Mutating a minibinder against a Pseudomonadota nucleotidyltransferase

A phenylalanine on a target helix stood out at this site, where the binder's first and fourth helices converged on it. The target was a nucleotidyltransferase family protein from Pseudomonadota, and the binder an 82-residue miniprotein. All structures and binding outcomes here were computed, not measured in an assay.

Target sequence: MRPSERLQHQRAAILELATRHHAAHLRVFGSVLHGNDREDSDIDLLADFQPGSTLFDVFALQEALEALLECKVDLATPNGLHARIRDAVLSEARAL

Starting binder: SLLSQKEILEIMVHIFRDEGIREELNKLDERGIYRELYRLLRENGVTDERQARKQARQFARFIHRNGGDAYEEILEWLERLQ

Structure prediction before any mutation:
Amino acid sequence: MRPSERLQHQRAAILELATRHHAAHLRVFGSVLHGNDREDSDIDLLADFQPGSTLFDVFALQEALEALLECKVDLATPNGLHARIRDAVLSEARAL
Amino acid sequence: SLLSQKEILEIMVHIFRDEGIREELNKLDERGIYRELYRLLRENGVTDERQARKQARQFARFIHRNGGDAYEEILEWLERLQ
Repeated sequence: MRPSERLQHQRAAILELATRHHAAHLRVFGSVLHGNDREDSDIDLLADFQPGSTLFDVFALQEALEALLECKVDLATPNGLHARIRDAVLSEARAL
Repeated sequence: SLLSQKEILEIMVHIFRDEGIREELNKLDERGIYRELYRLLRENGVTDERQARKQARQFARFIHRNGGDAYEEILEWLERLQ
């Protein structure tokens, strides 16, 4: 099953998991967004974390999502995106 | 026996002060970065093997995804923690 299909099937569980980890506004970008993902593709996700969160909170949600989705997840925050691509990713990313 | 998140970040900053280490890591694939970080973490005070493996894995993936900007992000997070 492709990562894009796993996201679709697990949407409610993903959103609940994000809430438990103090994250909101989950968005997808990259190959999954454009529909050219492969079965071995990583899932590129973007989220906003509550104030006071640290990089370890990002790691924790990333690992929980990987366990749920059974594929690699690259979870980013807006400030954690490379400056060169940040504006482009933020404008193209789509809500789950 | 586990180190705190702040202690882990302090160790990562110590490791990344060395530009030679950053340059070496940028040349490696994710698995290579993992191996180097595991060794460096153990050498710098992360004595619990499970914690060192977990942290090396998390940081290796982060570094591999973000390239050279990863080190600046790690340094910024430490500054926020004070």

The starting binder served as the reference until a mutant outperformed it. Its Gln5, Ile8, Leu9 and Phe59 surrounded that phenylalanine, target Phe56.

Glu30Arg + Asp69Ala performed on a par with the reference in silico and was not kept. On helix 3, Glu30 had formed a salt bridge with target Lys72, while Asp69 on helix 5 had hydrogen-bonded to target His82. The mutant could not be placed reliably, leaving its contacts unknown.

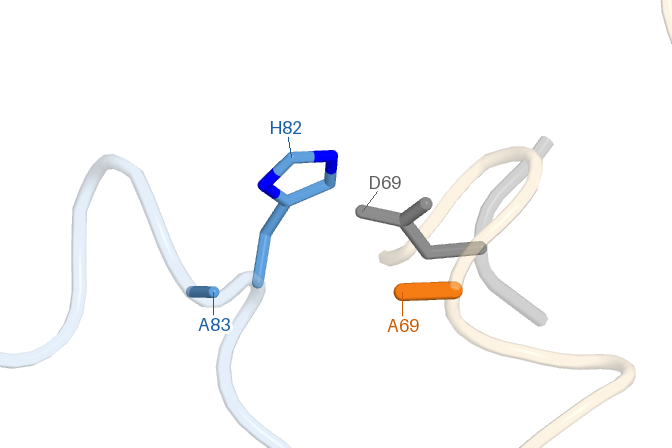
Asp69Ala near target His82 and Ala83, with the old side chain gray, the new one orange and target residues blue. Dashes in these pictures mark polar contacts in a single prediction; the text goes by what most predictions agree on, which may be fewer bonds.

Arg65Thr, on helix 4, left predicted binding about the same and was set aside. Threonine still touched target Asp74 but lost the salt bridge to target Asp44. New bridges from binder Lys54 and Arg61 to target Glu63 and Asp74, respectively, may have compensated.

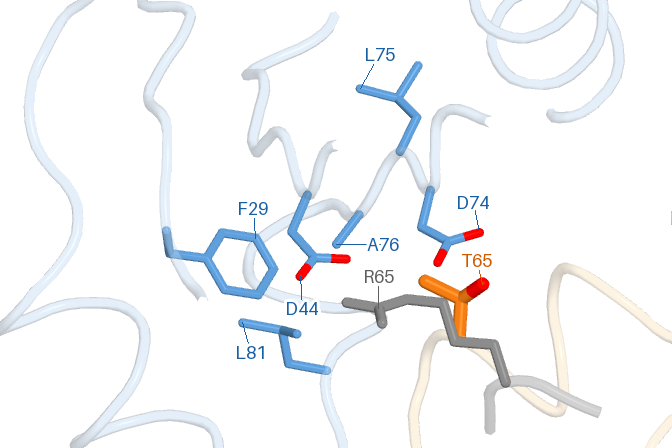
Arg65Thr with target Asp44, Asp74 and Leu75.

Arg65Asn roughly matched the reference in silico and was not adopted. The amide hydrogen-bonded to target Asp74, and the same substitute bridges appeared, suggesting that the link to target Asp44 was replaceable.

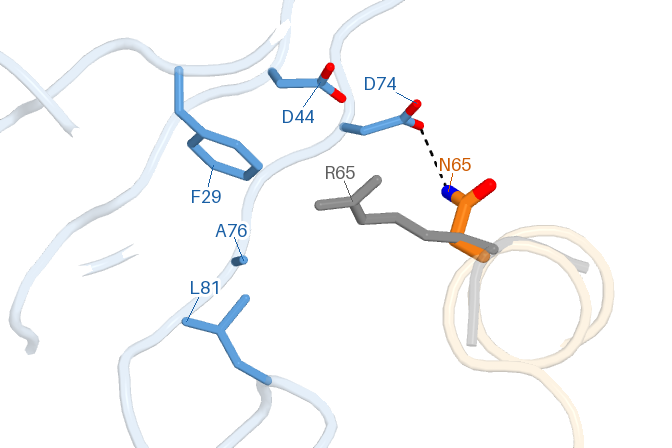
Arg65Asn with target Asp44, Asp74 and Ala76.

Gln5Trp + Asp69Leu was predicted to bind worse and was dropped. Gln5, on helix 1, had rested against target Phe56, and Asp69 against target His82. Added bulk or a lost hydrogen bond could have hurt, but no dependable pose emerged to show either.

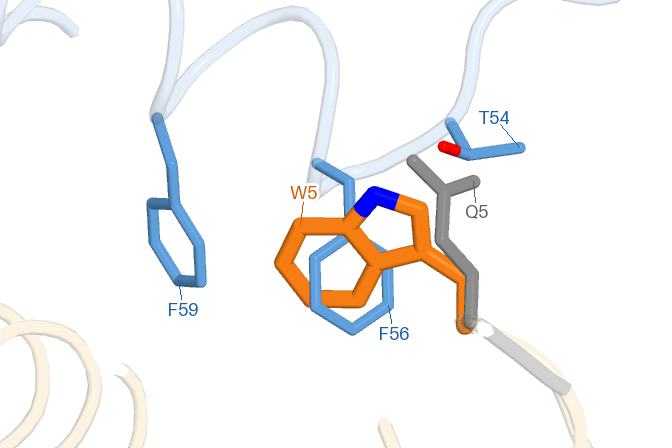
Gln5Trp overlaid on the earlier pose, near target Thr54, Phe56 and Phe59.

Glu76Trp outperformed the reference in silico and replaced it. The helix 5 glutamate had made no lasting target contact, whereas tryptophan lay against Asn79 in a target loop. Its broad ring probably extended the buried surface.

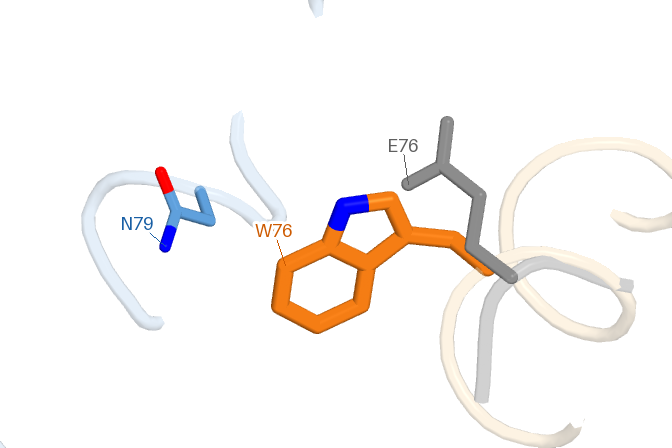
Glu76Trp beside target Asn79.

Trp77Phe underperformed in silico and was discarded. This helix 5 tryptophan had touched target Thr54, Leu55 and Val58. Phenylalanine no longer reached the valine, suggesting that the smaller ring filled this largely nonpolar patch less completely.

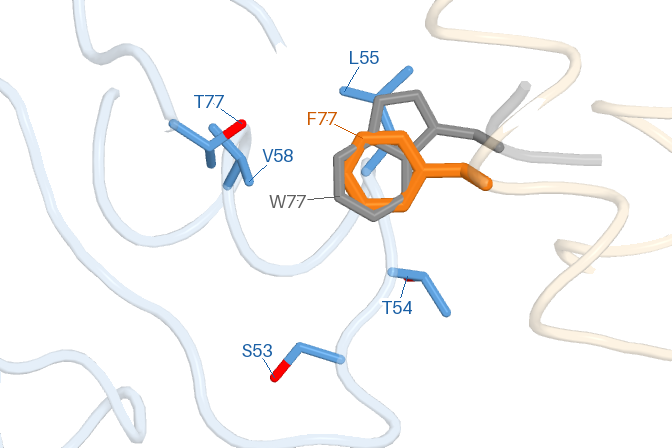
Trp77Phe with target Thr54, Leu55 and Val58.

Arg61His + Trp77Lys was predicted to bind far worse, so the reference stood. On helix 4, Arg61 had paired with target Glu66 and hydrogen-bonded to the backbone of target Val73. Histidine is shorter and mostly neutral, while lysine would bring charge to the patch Trp77 had covered. Either might have contributed, though the mutant's placement was uncertain.

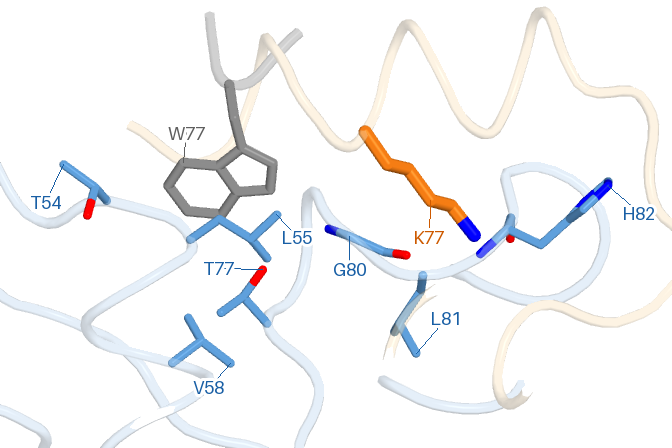
Trp77Lys overlaid on the earlier pose, near target Thr54, Leu55 and Val58.

Asn66Arg + Asp69Gln was predicted to bind better and became the reference. Asn66, on helix 4, had lacked a steady partner, but the longer arginine hydrogen-bonded to the backbone of target Leu75. Binder Gln69 stayed against target His82 without aspartate's hydrogen bond. The backbone bond was a plausible source of the gain, although neither mutation was tested alone.

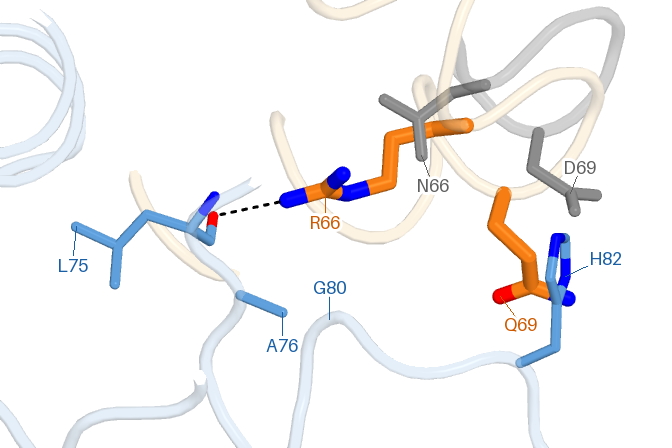
Asn66Arg + Asp69Gln with target Leu75, Ala76 and His82.

Gln58His + Gln69Asp underperformed by a wide margin in silico and was rejected. On helix 4, histidine preserved Gln58's contact with target Phe59 but lost its hydrogen bond to target Glu63, which now paired with binder Arg57. The restored Asp69 touched target His82 without regaining its hydrogen bond. The cost could have come from either mutation.

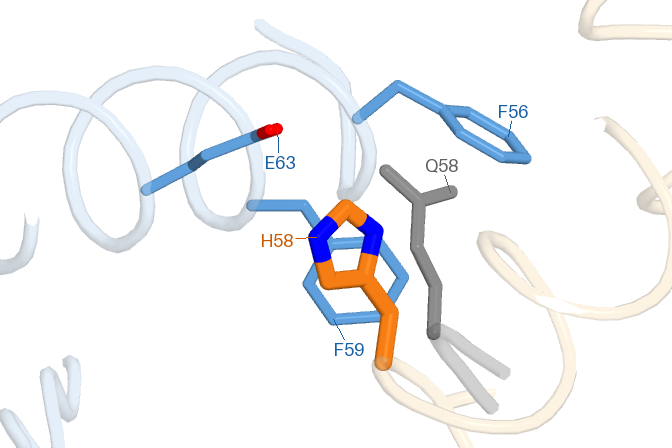
Gln58His with target Phe56, Phe59 and Glu63.

For Leu9Met + Arg65Ile, predicted binding was worse, and neither mutation was retained. Methionine on helix 1 touched target Leu55 as well as Phe56. In this reference, Arg65 had hydrogen-bonded to target Gln62 and the backbone of target Val73, and formed a salt bridge with target Asp74. Isoleucine merely leaned on that aspartate. Unlike the threonine and asparagine tolerated earlier, it offered no polar group, which may have mattered.

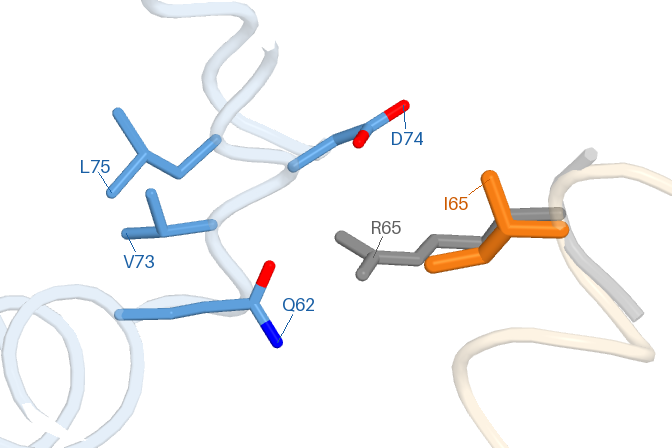
Arg65Ile with target Gln62, Val73 and Asp74.

Arg65Leu + Arg66Phe greatly underperformed the reference in silico and went no further. Leucine kept only a packing contact with target Asp74, and phenylalanine traded the backbone bond at target Leu75 for contact with target Gly80. Removing both donors and their charges from this polar stretch probably outweighed a new salt bridge between binder Glu30 and target Lys72.

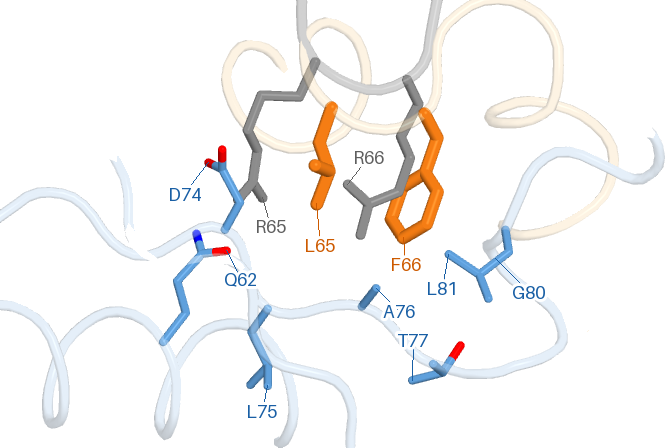
Arg65Leu + Arg66Phe with target Asp74, Leu75 and Gly80.

Glu73His, on helix 5, was predicted to bind much worse and was abandoned. Both side chains lay against target Gly80, so the contacts did not explain the drop.

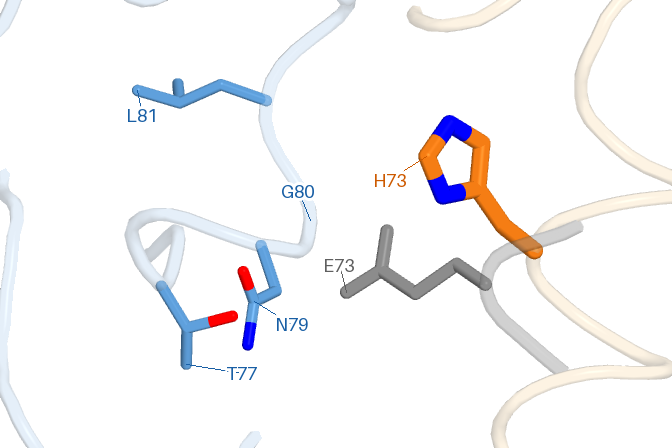
Glu73His with target Asn79, Gly80 and Leu81.

Gln5Glu made little difference to predicted binding and was not carried forward. Similar in shape to glutamine, glutamate kept the hydrogen bond to target Thr54 and the contact with target Phe56. Binder Trp77 lost touch with target Ser53, at no evident cost.

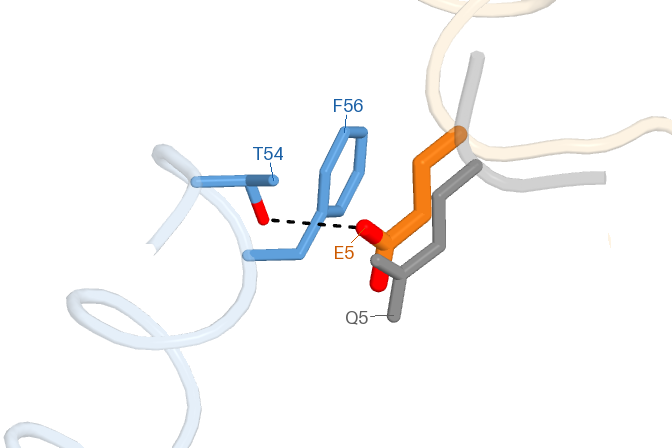
Gln5Glu beside target Thr54 and Phe56.

Leu81Met, at the end of helix 5, outperformed the reference in silico and took its place. Both residues touched target Thr54. Flexible methionine may have fitted more closely, but no new contact accounted for the gain.

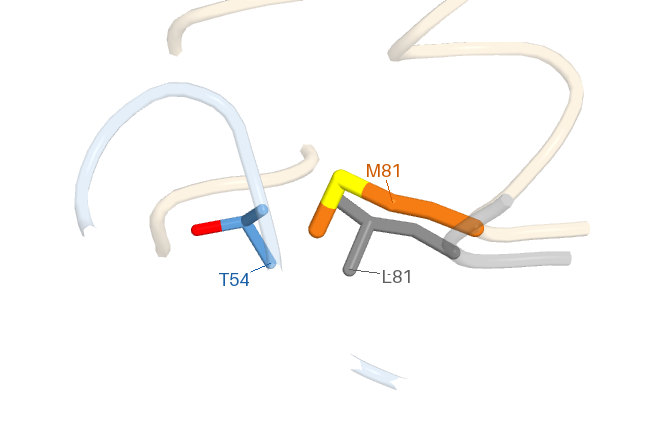
Leu81Met beside target Thr54.

Phe62Leu + Glu72Lys was predicted to bind better and was adopted as the reference. On helix 4, leucine retained contact with target Phe59 but gave up target Leu55. Position 72, on helix 5, had no steady target partner before or after. Binder Arg66 and Gln69 newly reached target Ala76 and Leu81, respectively. The smaller side chain might have let the binder settle closer, or the added positive charge might have suited the acidic site.

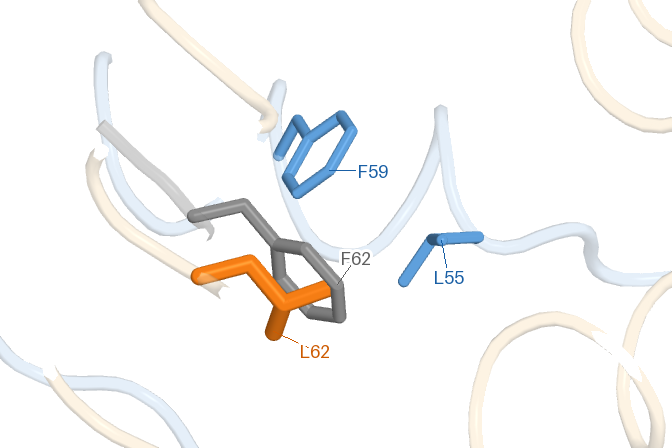
Phe62Leu with target Leu55 and Phe59.

Glu73Ile underperformed heavily in silico and was not kept. The binder shifted, with isoleucine meeting target Phe59 instead of Gly80, and binder Gln69 losing target Leu81. Together with the histidine result, this suggested that glutamate's charge or shape mattered beyond its modest contact.

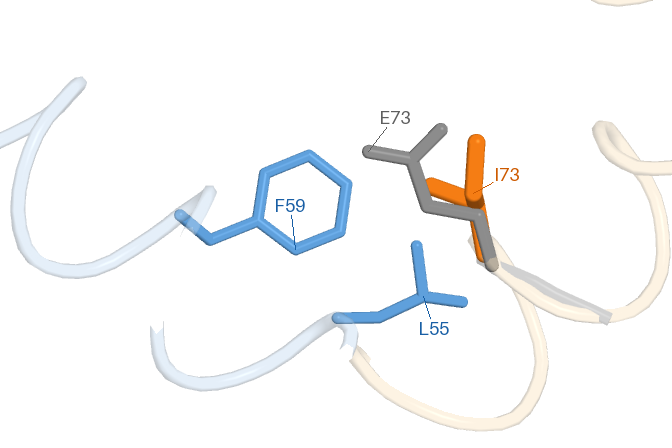
Glu73Ile near target Leu55 and Phe59, with the old binder overlaid on the new pose.

With Trp77Lys alone, the binder was predicted to bind far worse, leaving the reference unchanged. Tryptophan had spanned target Ser53, Thr54, Leu55 and Val58, and the mutant found no trustworthy pose. As with phenylalanine, losing the large ring was the likely cause, perhaps compounded here by charge.

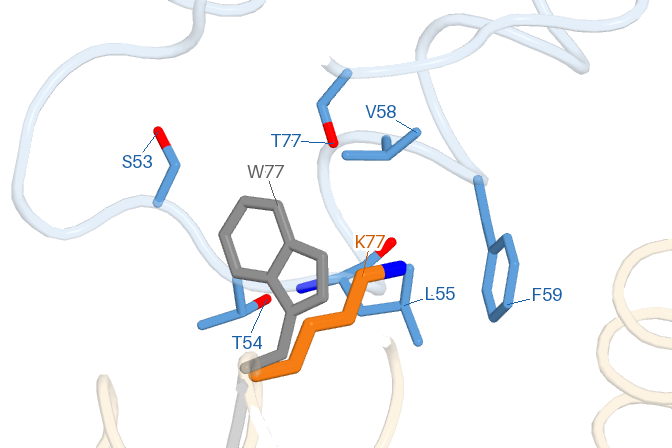
Trp77Lys overlaid on the earlier pose, near target Ser53, Thr54, Leu55 and Val58.

Gln69Tyr + Trp77Ile underperformed sharply in silico and was discarded. Gln69 had nestled against target Leu81 and His82, but the mutant's contacts could not be established. The result fitted the other replacements of Trp77, although tyrosine may have shared the blame.

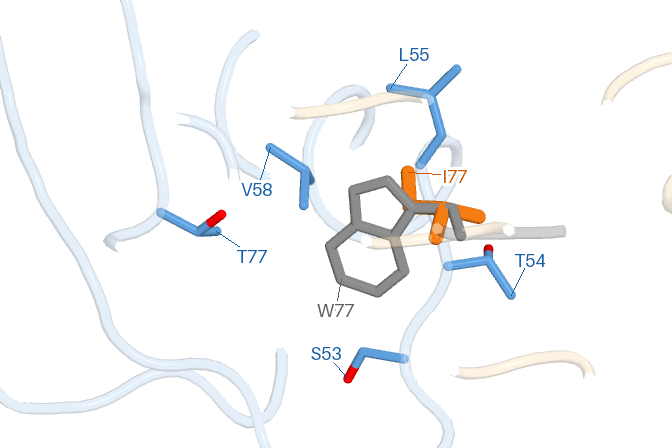
Trp77Ile with target Thr54, Leu55 and Val58.

The best design overall carried Phe62Leu + Asn66Arg + Asp69Gln + Glu72Lys + Glu76Trp + Leu81Met. It was predicted to bind far better than the starting binder, with a confidently modelled interface.

Final binder: SLLSQKEILEIMVHIFRDEGIREELNKLDERGIYRELYRLLRENGVTDERQARKQARQFARLIHRRGGQAYKEILWWLERMQ

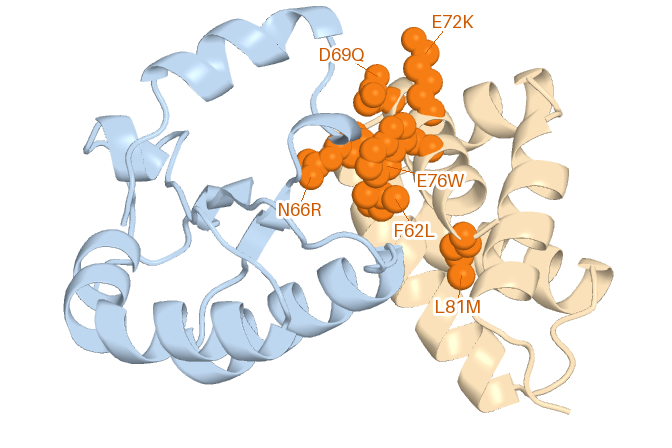
The final complex, with the target pale blue, the binder pale orange and mutated side chains as orange spheres.

The predictions favored nonpolar cover over target Leu55, Phe56, Val58 and Phe59. Binder Ile8, Leu9, Phe59, Leu62 and Trp77 supplied it, with the clearest evidence for tryptophan at 77. At the edges, they favored binder Trp76 against target Asn79, Met81 against target Thr54 and Glu73 beside target Gly80. Binder position 5 accepted glutamine or glutamate.

Along the target's acidic residues and loop backbone, the favored design offered hydrogen-bond donors and positive charge: binder Gln58 to target Glu63, Arg61 to target Glu66 and Val73, Arg65 to target Asp42, and Arg66 to target Asp74 and Leu75. Binder Gln69 lay against target His82. Support for these came mostly from paired mutations, and position 65 had tolerated small polar residues early on. The predictions argued most directly against replacing binder Trp77 or Glu73, and more tentatively against histidine at 58 or 61 and hydrophobic side chains at 65, 66 or 69.